User: The target is an SRPBCC domain-containing protein from Reichenbachiella sp.

Target sequence: MKAKQMEHPNKVYVNRKFNCSATQLFDWLIKPELIAQWFGPKDWSVENIQTDVKVGGQFSIELRRSDSRKFFLKGKYIEIKPPTNLVFSFHYIGLSPAPPDSMITIRFKQLAPNESQLFLTQEFESMPQDMATRIAAWQHMLETLGQLVQI

Starting minibinder sequence: KTIEPLSVEVENTKEGKRYILTVKDDGETFLLFVQYYDKTGVFNAWAYDADTGKPSKYGSFPSAERKGDYIEVELYDEDLDLIVTVRFKALNN

A model of the two together, with the target as the first chain:
């Protein structure tokens, strides 16, 4: 076994079950009025959001904290296959230091009429300085989303 | 299905404990890494094919969490649409 030669990947993996259908969950990931309700690290809220939900379309999410700090999450849609597949590039703009650019792959699995599971991978172009914070941010956002979706 | 690893090794990293699991499923052997981060209390996980050292197809979207005395890692095989859980007892204080 070559365990020491298998470096920690520059990837975040999360998955979570939700009390809604895969179609409903997919909508929560692409509709701006829904995204605005859960997107952002703890203590940050969506100030502005623009999306063009098509392959090659771009999105921009402005996040703001109570002390007036802001940053943007921006990207381009690469694959949109409702209700199962969503892939987009993901860029942090305005943080210092900013996490590296990344690609996010999301798969959605229908488990029951009102139960689905989301699988997310974020692959960074290089190792982020603070991987623990990157993972915790996604887990917080998905927990918030879980509280918003209903049976 | 839930399976247990053939072996569990523990490494202390500057970020927290890292568990290195040797796992065999359907005749294939892979290494499953589970990183705990002391700073945030979260896990990350990833898998490599034991023979090639390249990313394992059985390790798509791994997710780990503590469940009582155990840590459970969910592995999703997208090609087979199958969730496999690897479960091991973690002796932590």
């Amino acid at each position: 076994m070559k365990a020491k030669q298998m470096e920690h990947p520059n990837k975040v993996y999360v998955n979570r079950k939700f009390n809604c259908s895969a179609t409903q969950l997919f909508d929560w990931l692409i509709k701006p009025e829904l995204i605005a309700q859960w997107f952002g690290p703890k203590d940050w809220s969506v100030e502005n959001i623009q999306t063009d939900v098509k392959v090659g379309g771009q999105f921009s999410i402005e996040l703001r904290r109570s002390d007036s700090r802001k940053f943007f999450l921006k990207g381009k849609y690469i694959e949109i296959k409702p209700p199962t597949n969503l892939v987009f590039s993901f860029h942090y703009i305005g943080l210092s230091p900013a996490p590296p650019d990344s690609m996010i792959t999301i798969r959605f699995k229908q488990l029951a009429p009102n139960e689905s599971q989301l699988f997310l991978t974020q692959e960074f172009e290089s190792m982020p300085q603070d991987m623990a914070t990157r993972i915790a941010a996604w887990q917080h956002m998905l927990e918030t989303l879980g509280q918003l979706v209903q049976i | 299905k839930t399976i247990e690893p053939l072996s569990v090794e523990v490494e202390n990293t500057k970020e927290g404990k890292r568990y290195i699991l040797t796992v065999k499923d359907d005749g294939e052997t892979f290494l499953l890494f589970v990183q705990y981060y002391d700073k945030t209390g979260v896990f990350n996980a990833w898998a490599y094919d034991a023979d090639t050292g390249k990313p394992s197809k059985y390790g798509s979207f791994p997710s780990a969490e503590r469940k009582g005395d155990y840590i459970e890692v969910e592995l999703y095989d997208e090609d087979l649409d199958l969730i496999v859980t690897v479960r091991f007892k973690a002796l932590n204080n």

Reply: All structures and outcomes here are computed, from predicted complexes assessed at their interface, and none is measured.

User: What does the binder mutation Y37E do in the first trial?

Reply: The modelled interaction gets much weaker than in the starting design, which stays the reference. Binder Tyr37, on strand 3, hydrogen-bonds to target His8 and lies against Met131, Ala132 and Ile135. The variant cannot be placed reliably, but glutamate probably suits this largely nonpolar patch poorly.

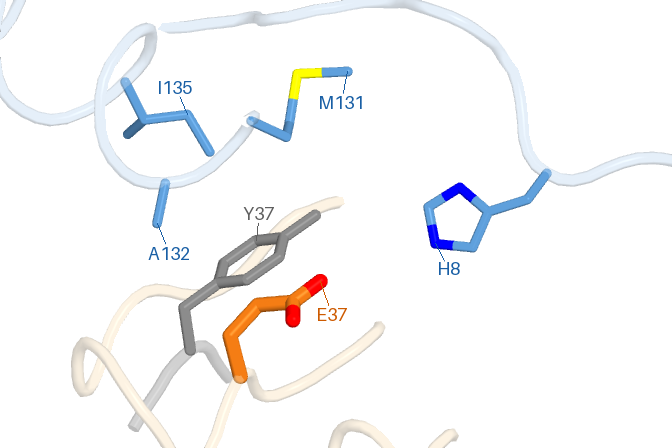
Y37E beside target His8, Met131, Ala132 and Ile135, with the old side chain gray, the new one orange and target residues blue. Throughout, dashed lines are the polar contacts of just the one model drawn; the text counts only contacts that most of the models share.

User: What about P62L, on strand 5?

Reply: It ranks lower than the reference. Binder Pro62 rests against target Tyr13, and proline often sits well on an aromatic ring. The leucine variant's position on the target is uncertain, so its contacts offer no explanation.

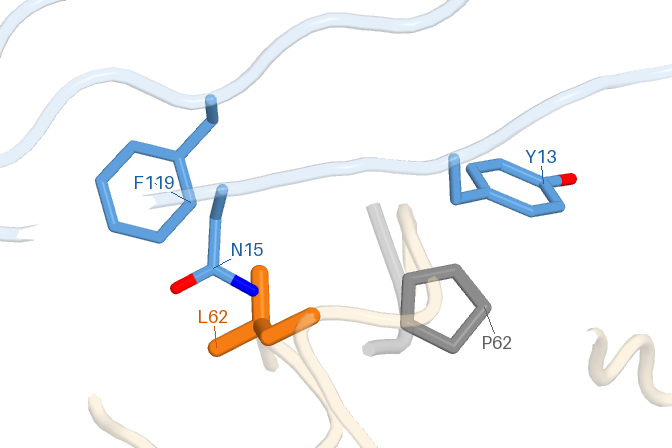
P62L with target Tyr13, Asn15 and Phe119.

User: And W46Y together with P62E?

Reply: The pair is predicted to weaken binding. Binder Trp46, on strand 4, covers target His8 and Pro9. Tyrosine offers a smaller ring there, while glutamate would bring a charge near target Tyr13. Either could matter, and the model settles on no dependable arrangement.

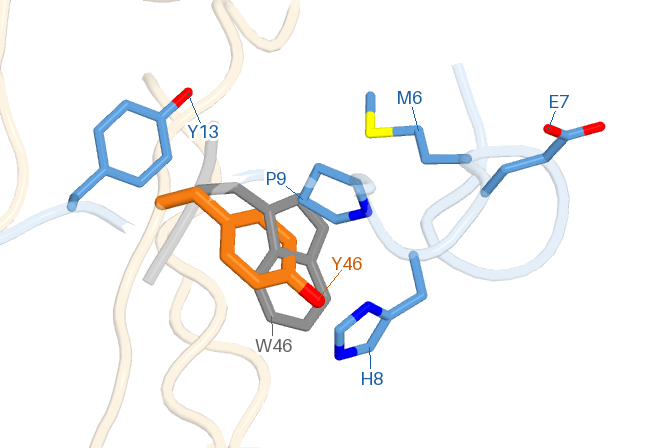
W46Y with target Met6, Glu7, His8, Pro9 and Tyr13.

User: How does Y37R compare?

Reply: It ranks far lower, and the starting design remains the reference. Again the placement is unreliable. Since both charges fare badly, the likely loss is tyrosine's combination of a ring for target Met131, Ala132 and Ile135 with a hydrogen bond to His8.

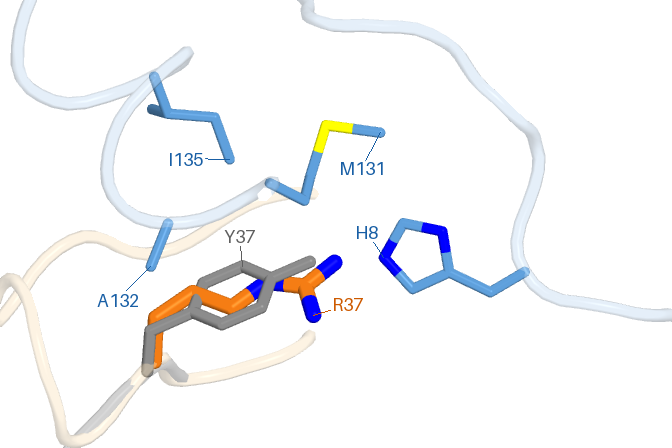
Y37R, laid onto the earlier design's pose, with target His8, Met131, Ala132 and Ile135.

User: What happens with P55L and E74N?

Reply: The modelled interaction gets much stronger, and this becomes the reference. Binder Pro55, in a loop, has no consistent contact, and leucine only grazes target Lys11. On strand 6, Asn74 gives up the hydrogen bond Glu74 makes to target Gln117.

Elsewhere, binder Leu80 settles against target Arg107 and Lys109, and Glu78 gains a backbone hydrogen bond to Arg107. Binder Phe61 leaves target Thr105 and Thr121, and Ser63 loses its packing against Asn15. The gain may come from this reseating, but neither mutation can be credited alone.

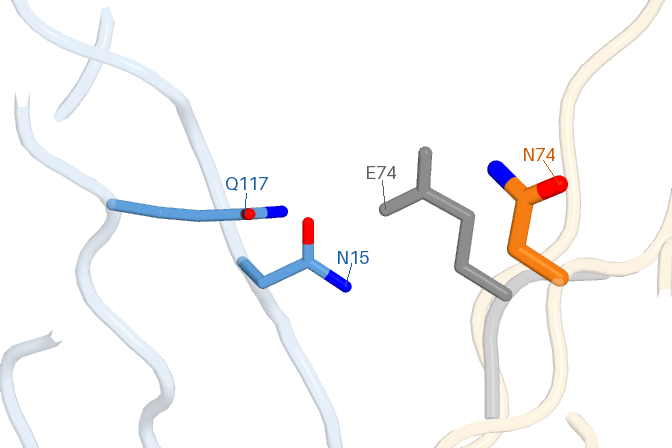
E74N with target Asn15 and Gln117.

User: What does V42A do on that background?

Reply: It is predicted to strengthen binding, so the reference now carries V42A too. Binder Val42, on strand 4, touches Ile135, Ala136 and Gln139 of a target helix, whereas alanine touches only Ile135. Fewer contacts can be better: a small side chain may let the helix sit more comfortably against the sheet.

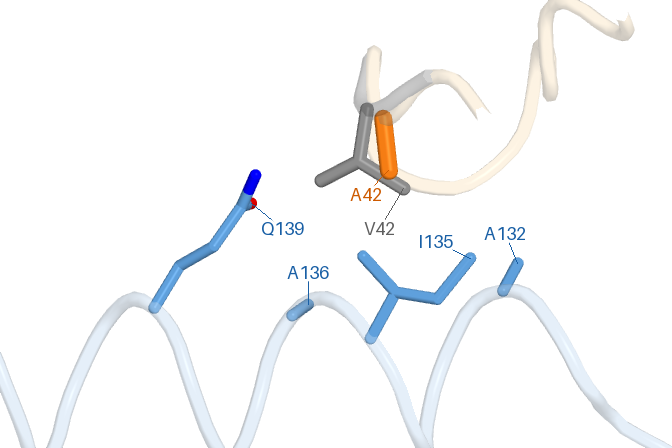
V42A with target Ala132, Ile135, Ala136 and Gln139.

User: How does F61L fare?

Reply: It ranks far below the reference. There, binder Phe61 on strand 5 spreads across target Tyr13, Val14, Asn15, Phe119 and Leu120. Leucine reaches only Phe119, suggesting that hydrophobicity alone cannot replace a broad, flat ring. A backbone hydrogen bond to target Lys109 also shifts from binder Leu80 to Asp79.

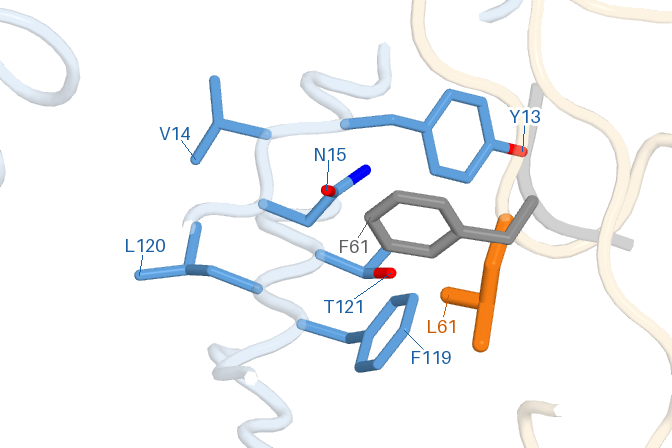
F61L with target Tyr13, Val14, Asn15, Phe119, Leu120 and Thr121.

User: And the loop mutation K39P?

Reply: Predicted binding weakens sharply. Binder Lys39 forms a salt bridge with target Asp130 and a hydrogen bond with Thr133. Proline, lacking the charge and the reach, makes neither and may also constrain the loop. Binder Phe61 comes away from target Tyr13, Val14 and Asn15 as well.

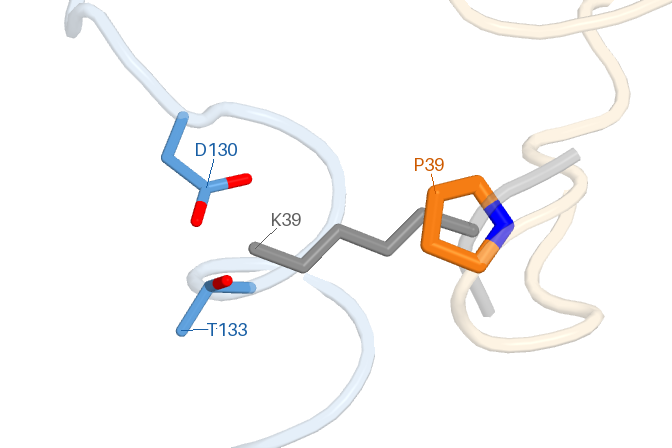
K39P with target Asp130 and Thr133.

User: What about Y76M with D81R?

Reply: This trial ranks lower. On strand 6, binder Met76 keeps the contact Tyr76 has with target Phe119. In the following loop, Asp81's salt bridge to target Lys109 gives way to a glancing contact from arginine. Putting like charges together is a plausible cost, though losing the aromatic ring may contribute.

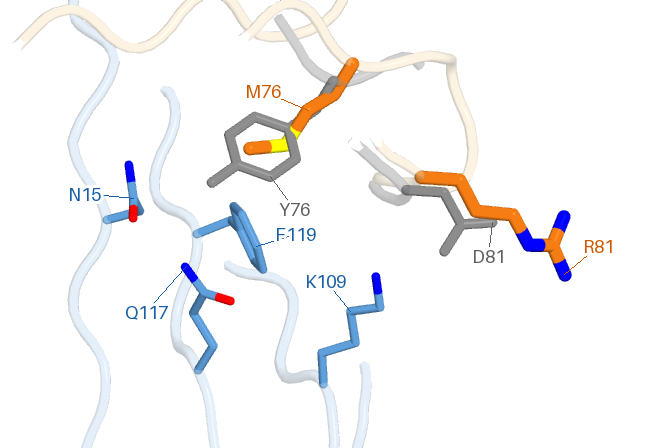
Y76M and D81R with target Asn15, Lys109, Gln117 and Phe119.

User: What comes of E11D and F43L?

Reply: The modelled interaction gets weaker. Binder Glu11, on strand 1, only brushes target Lys4, while aspartate forms a salt bridge with it. Position 43, on strand 4, skims target Ile135 with either side chain, and binder Asn44 loses its contact with target His8. The contacts do not clearly explain the drop, but a new salt bridge evidently guarantees no gain.

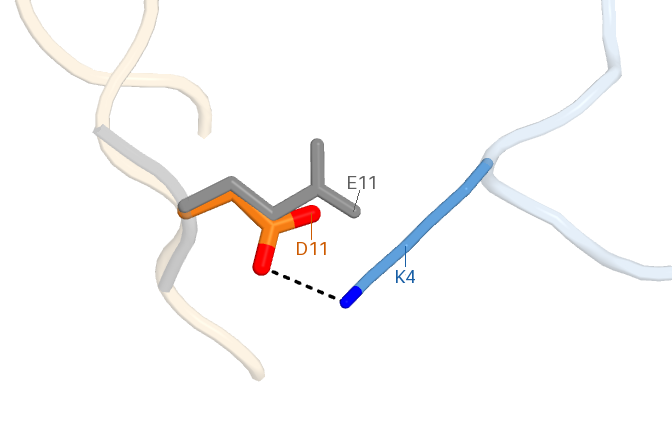
E11D with target Lys4.

User: How about P62W with Y76H?

Reply: Together they rank far lower. Tryptophan adds considerable bulk where binder Pro62 meets target Tyr13, and histidine offers target Phe119 a smaller, more polar ring than Tyr76 does. The predicted arrangement is too uncertain to show which matters.

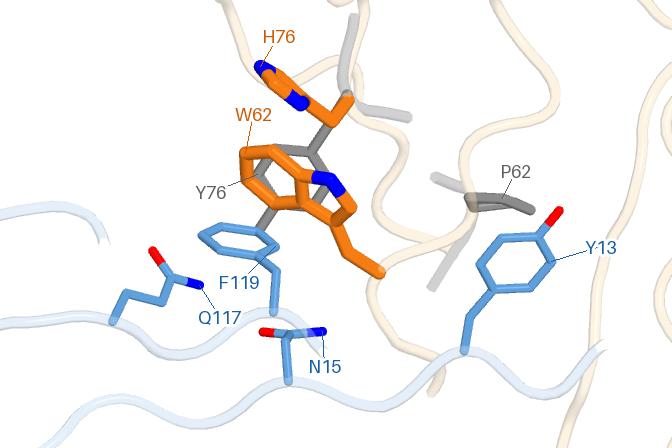
P62W and Y76H, laid onto the earlier design's pose, with target Tyr13, Asn15, Gln117 and Phe119.

User: What do F33L and F61W do?

Reply: They are predicted to weaken binding greatly. Binder Phe33, on strand 3, touches target Ala3 and Met6, and leucine keeps only Met6. Binder Trp61 retains target Phe119 and Leu120 but trades Tyr13, Val14 and Asn15 for Arg107 and Thr121.

Hydrogen bonds rearrange too, with binder Arg18 replacing Tyr37 as the partner of target His8. The larger ring may fit differently, but its effect cannot be separated from that of F33L.

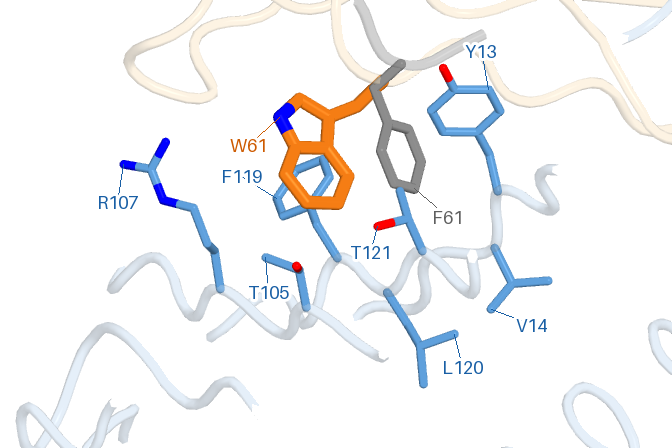
F61W with target Tyr13, Val14, Thr105, Arg107, Phe119, Leu120 and Thr121.

User: And F61M by itself?

Reply: It ranks lower, though by less than F61L. Binder Met61 holds on to target Tyr13 and Phe119 but loses Val14, Asn15 and Leu120. Its longer, flexible chain probably covers more of phenylalanine's footprint than leucine can, while still falling short of the ring.

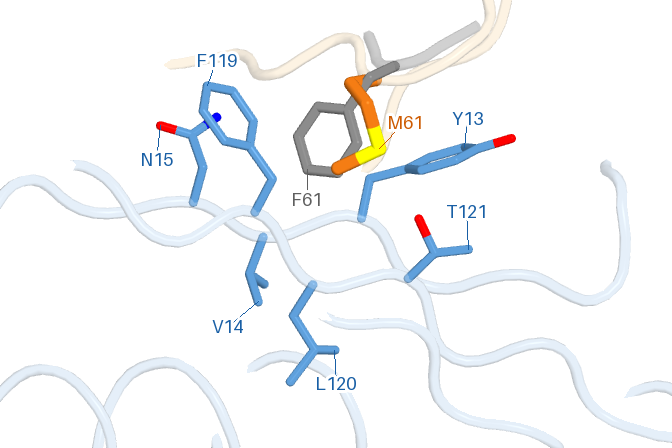
F61M with target Tyr13, Val14, Asn15, Phe119, Leu120 and Thr121.

User: What happens with F33N and L80F?

Reply: The modelled interaction becomes far weaker. Polar Asn33 on the binder loses target Ala3 and Met6, and binder Leu31 also leaves Met6.

In the reference, the binder's loop residue Leu80 nestles against target Arg107, Lys109 and Phe119, with a backbone hydrogen bond to Lys109. Phenylalanine loses hold of Lys109, and binder Glu78 loses its backbone bond to Arg107. Both regions loosen, so either mutation could be responsible.

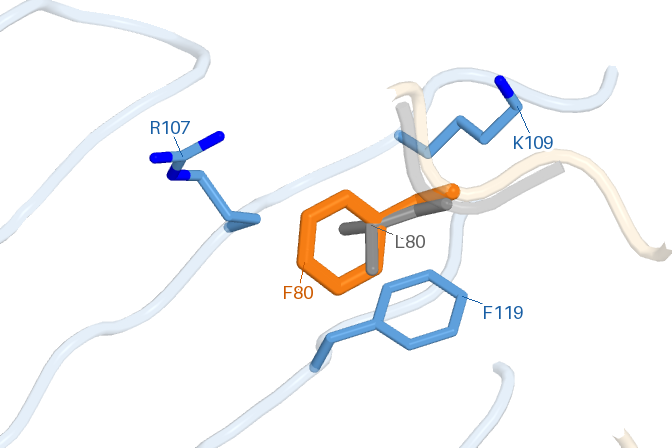
L80F with target Arg107, Lys109 and Phe119.

User: How do F43R and E78A fare?

Reply: They rank well below the reference, a large drop. Binder Arg43 only skims target Ile135 and Gln139. In the loop, Ala78 preserves Glu78's backbone hydrogen bond to target Arg107, but removes a negative charge near it.

Some hydrogen bonds appear elsewhere, yet binder Lys39 loses target Thr133, and Phe61 loses Tyr13 and Val14. The interface seems to shift, with no clear link to either mutation.

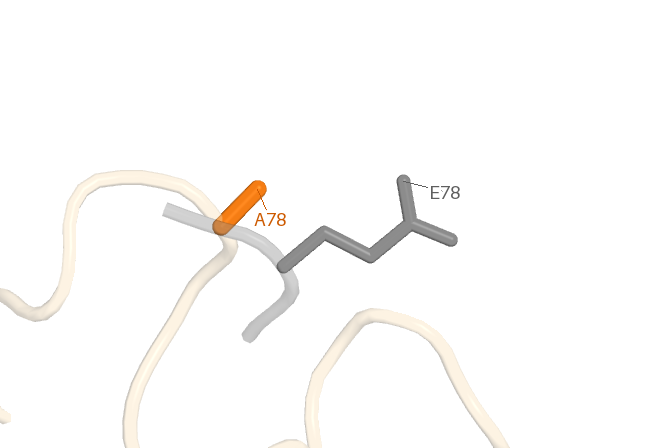
E78A, with no target residue close enough to be drawn.

User: What does P62L do in the current reference?

Reply: It is predicted to weaken binding, as it does in the starting design. Here binder Leu62 still touches target Tyr13, and Leu55 gains a contact with Pro9, but Tyr37 loses its hydrogen bond to His8. Proline's compact shape or backbone constraint may matter more than the contact itself.

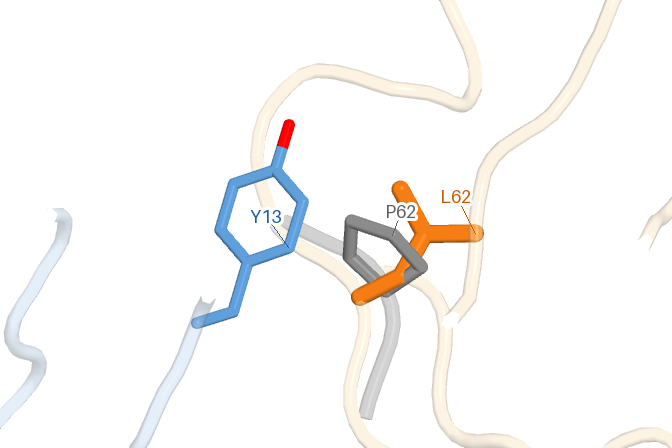
P62L with target Tyr13.

User: And N92D?

Reply: The ranking is essentially unchanged, and the reference stays. Binder position 92 lies in the terminal loop and makes no lasting contact as either residue, which probably explains why the added charge matters little.

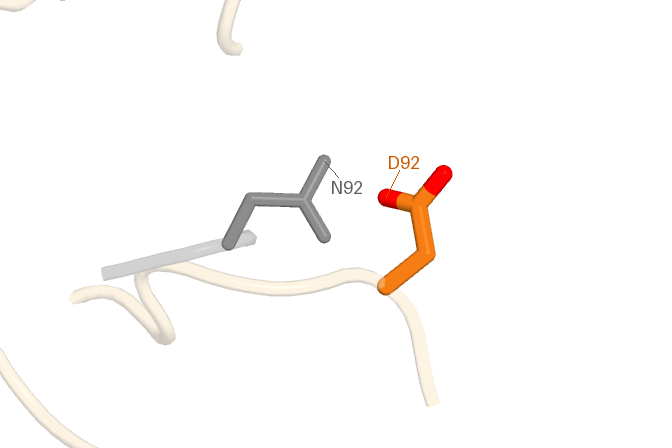
N92D, with the old binder laid onto the new pose and no target residue close enough to be drawn.

User: What about A45W with L80F?

Reply: The modelled interaction weakens substantially. Binder Ala45, on strand 4, just reaches target Tyr13. Tryptophan lies against it, while binder Phe61 loses Tyr13, Val14 and Asn15 and gains Thr121, perhaps because the two rings compete for space.

Binder Phe80 keeps the backbone hydrogen bond to target Lys109 this time, but again loses the packing against it. Neither mutation is isolated.

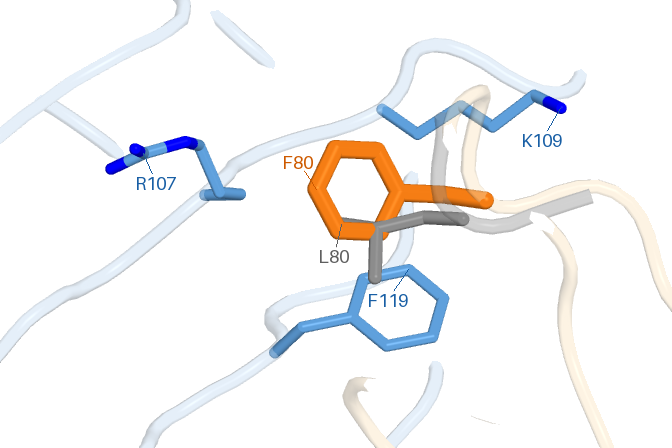
L80F with target Arg107, Lys109 and Phe119.

User: Which design is best overall?

Reply: The one carrying V42A, P55L and E74N. It ranks far higher than the start, and its interface is confidently predicted.

Final sequence: KTIEPLSVEVENTKEGKRYILTVKDDGETFLLFVQYYDKTGAFNAWAYDADTGKLSKYGSFPSAERKGDYIEVNLYDEDLDLIVTVRFKALNN

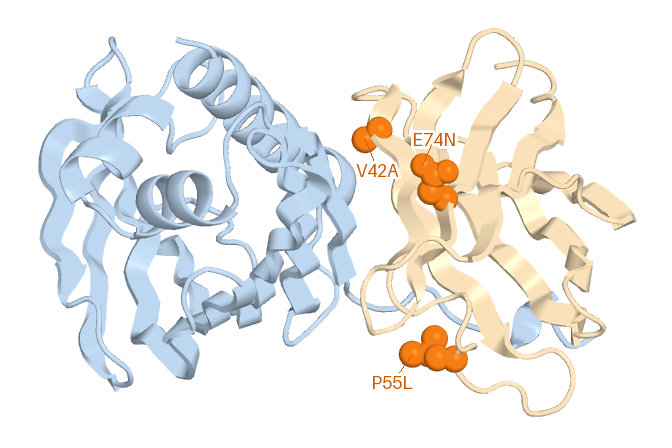
The final complex, with the target pale blue, the binder pale orange and side chains that differ from the start as orange spheres.

User: So what does this target want from a binder?

Reply: Against the target's strands, the predictions favor phenylalanine at binder position 61, spanning Tyr13 to Asn15, Phe119 and Leu120, with proline at 62 against Tyr13. Around the target's Asp130 to Ile135 stretch, they favor tyrosine at binder position 37, which also hydrogen-bonds to His8, positively charged lysine at 39 and small alanine at 42. Leu55 and Asn74 are favored as a pair.

The evidence for other binder positions comes only from combined mutations. It leans toward keeping Phe33 against target Met6, Trp46 over His8 and Pro9, Tyr76 against Phe119, and Leu80 and acidic Asp81 beside Lys109.

The predictions disfavor a charge at binder position 37, proline at 39, nonaromatic replacements at 61 and leucine at 62. More tentatively, they argue against added bulk at 45, 61 or 80 and a positive charge at 81.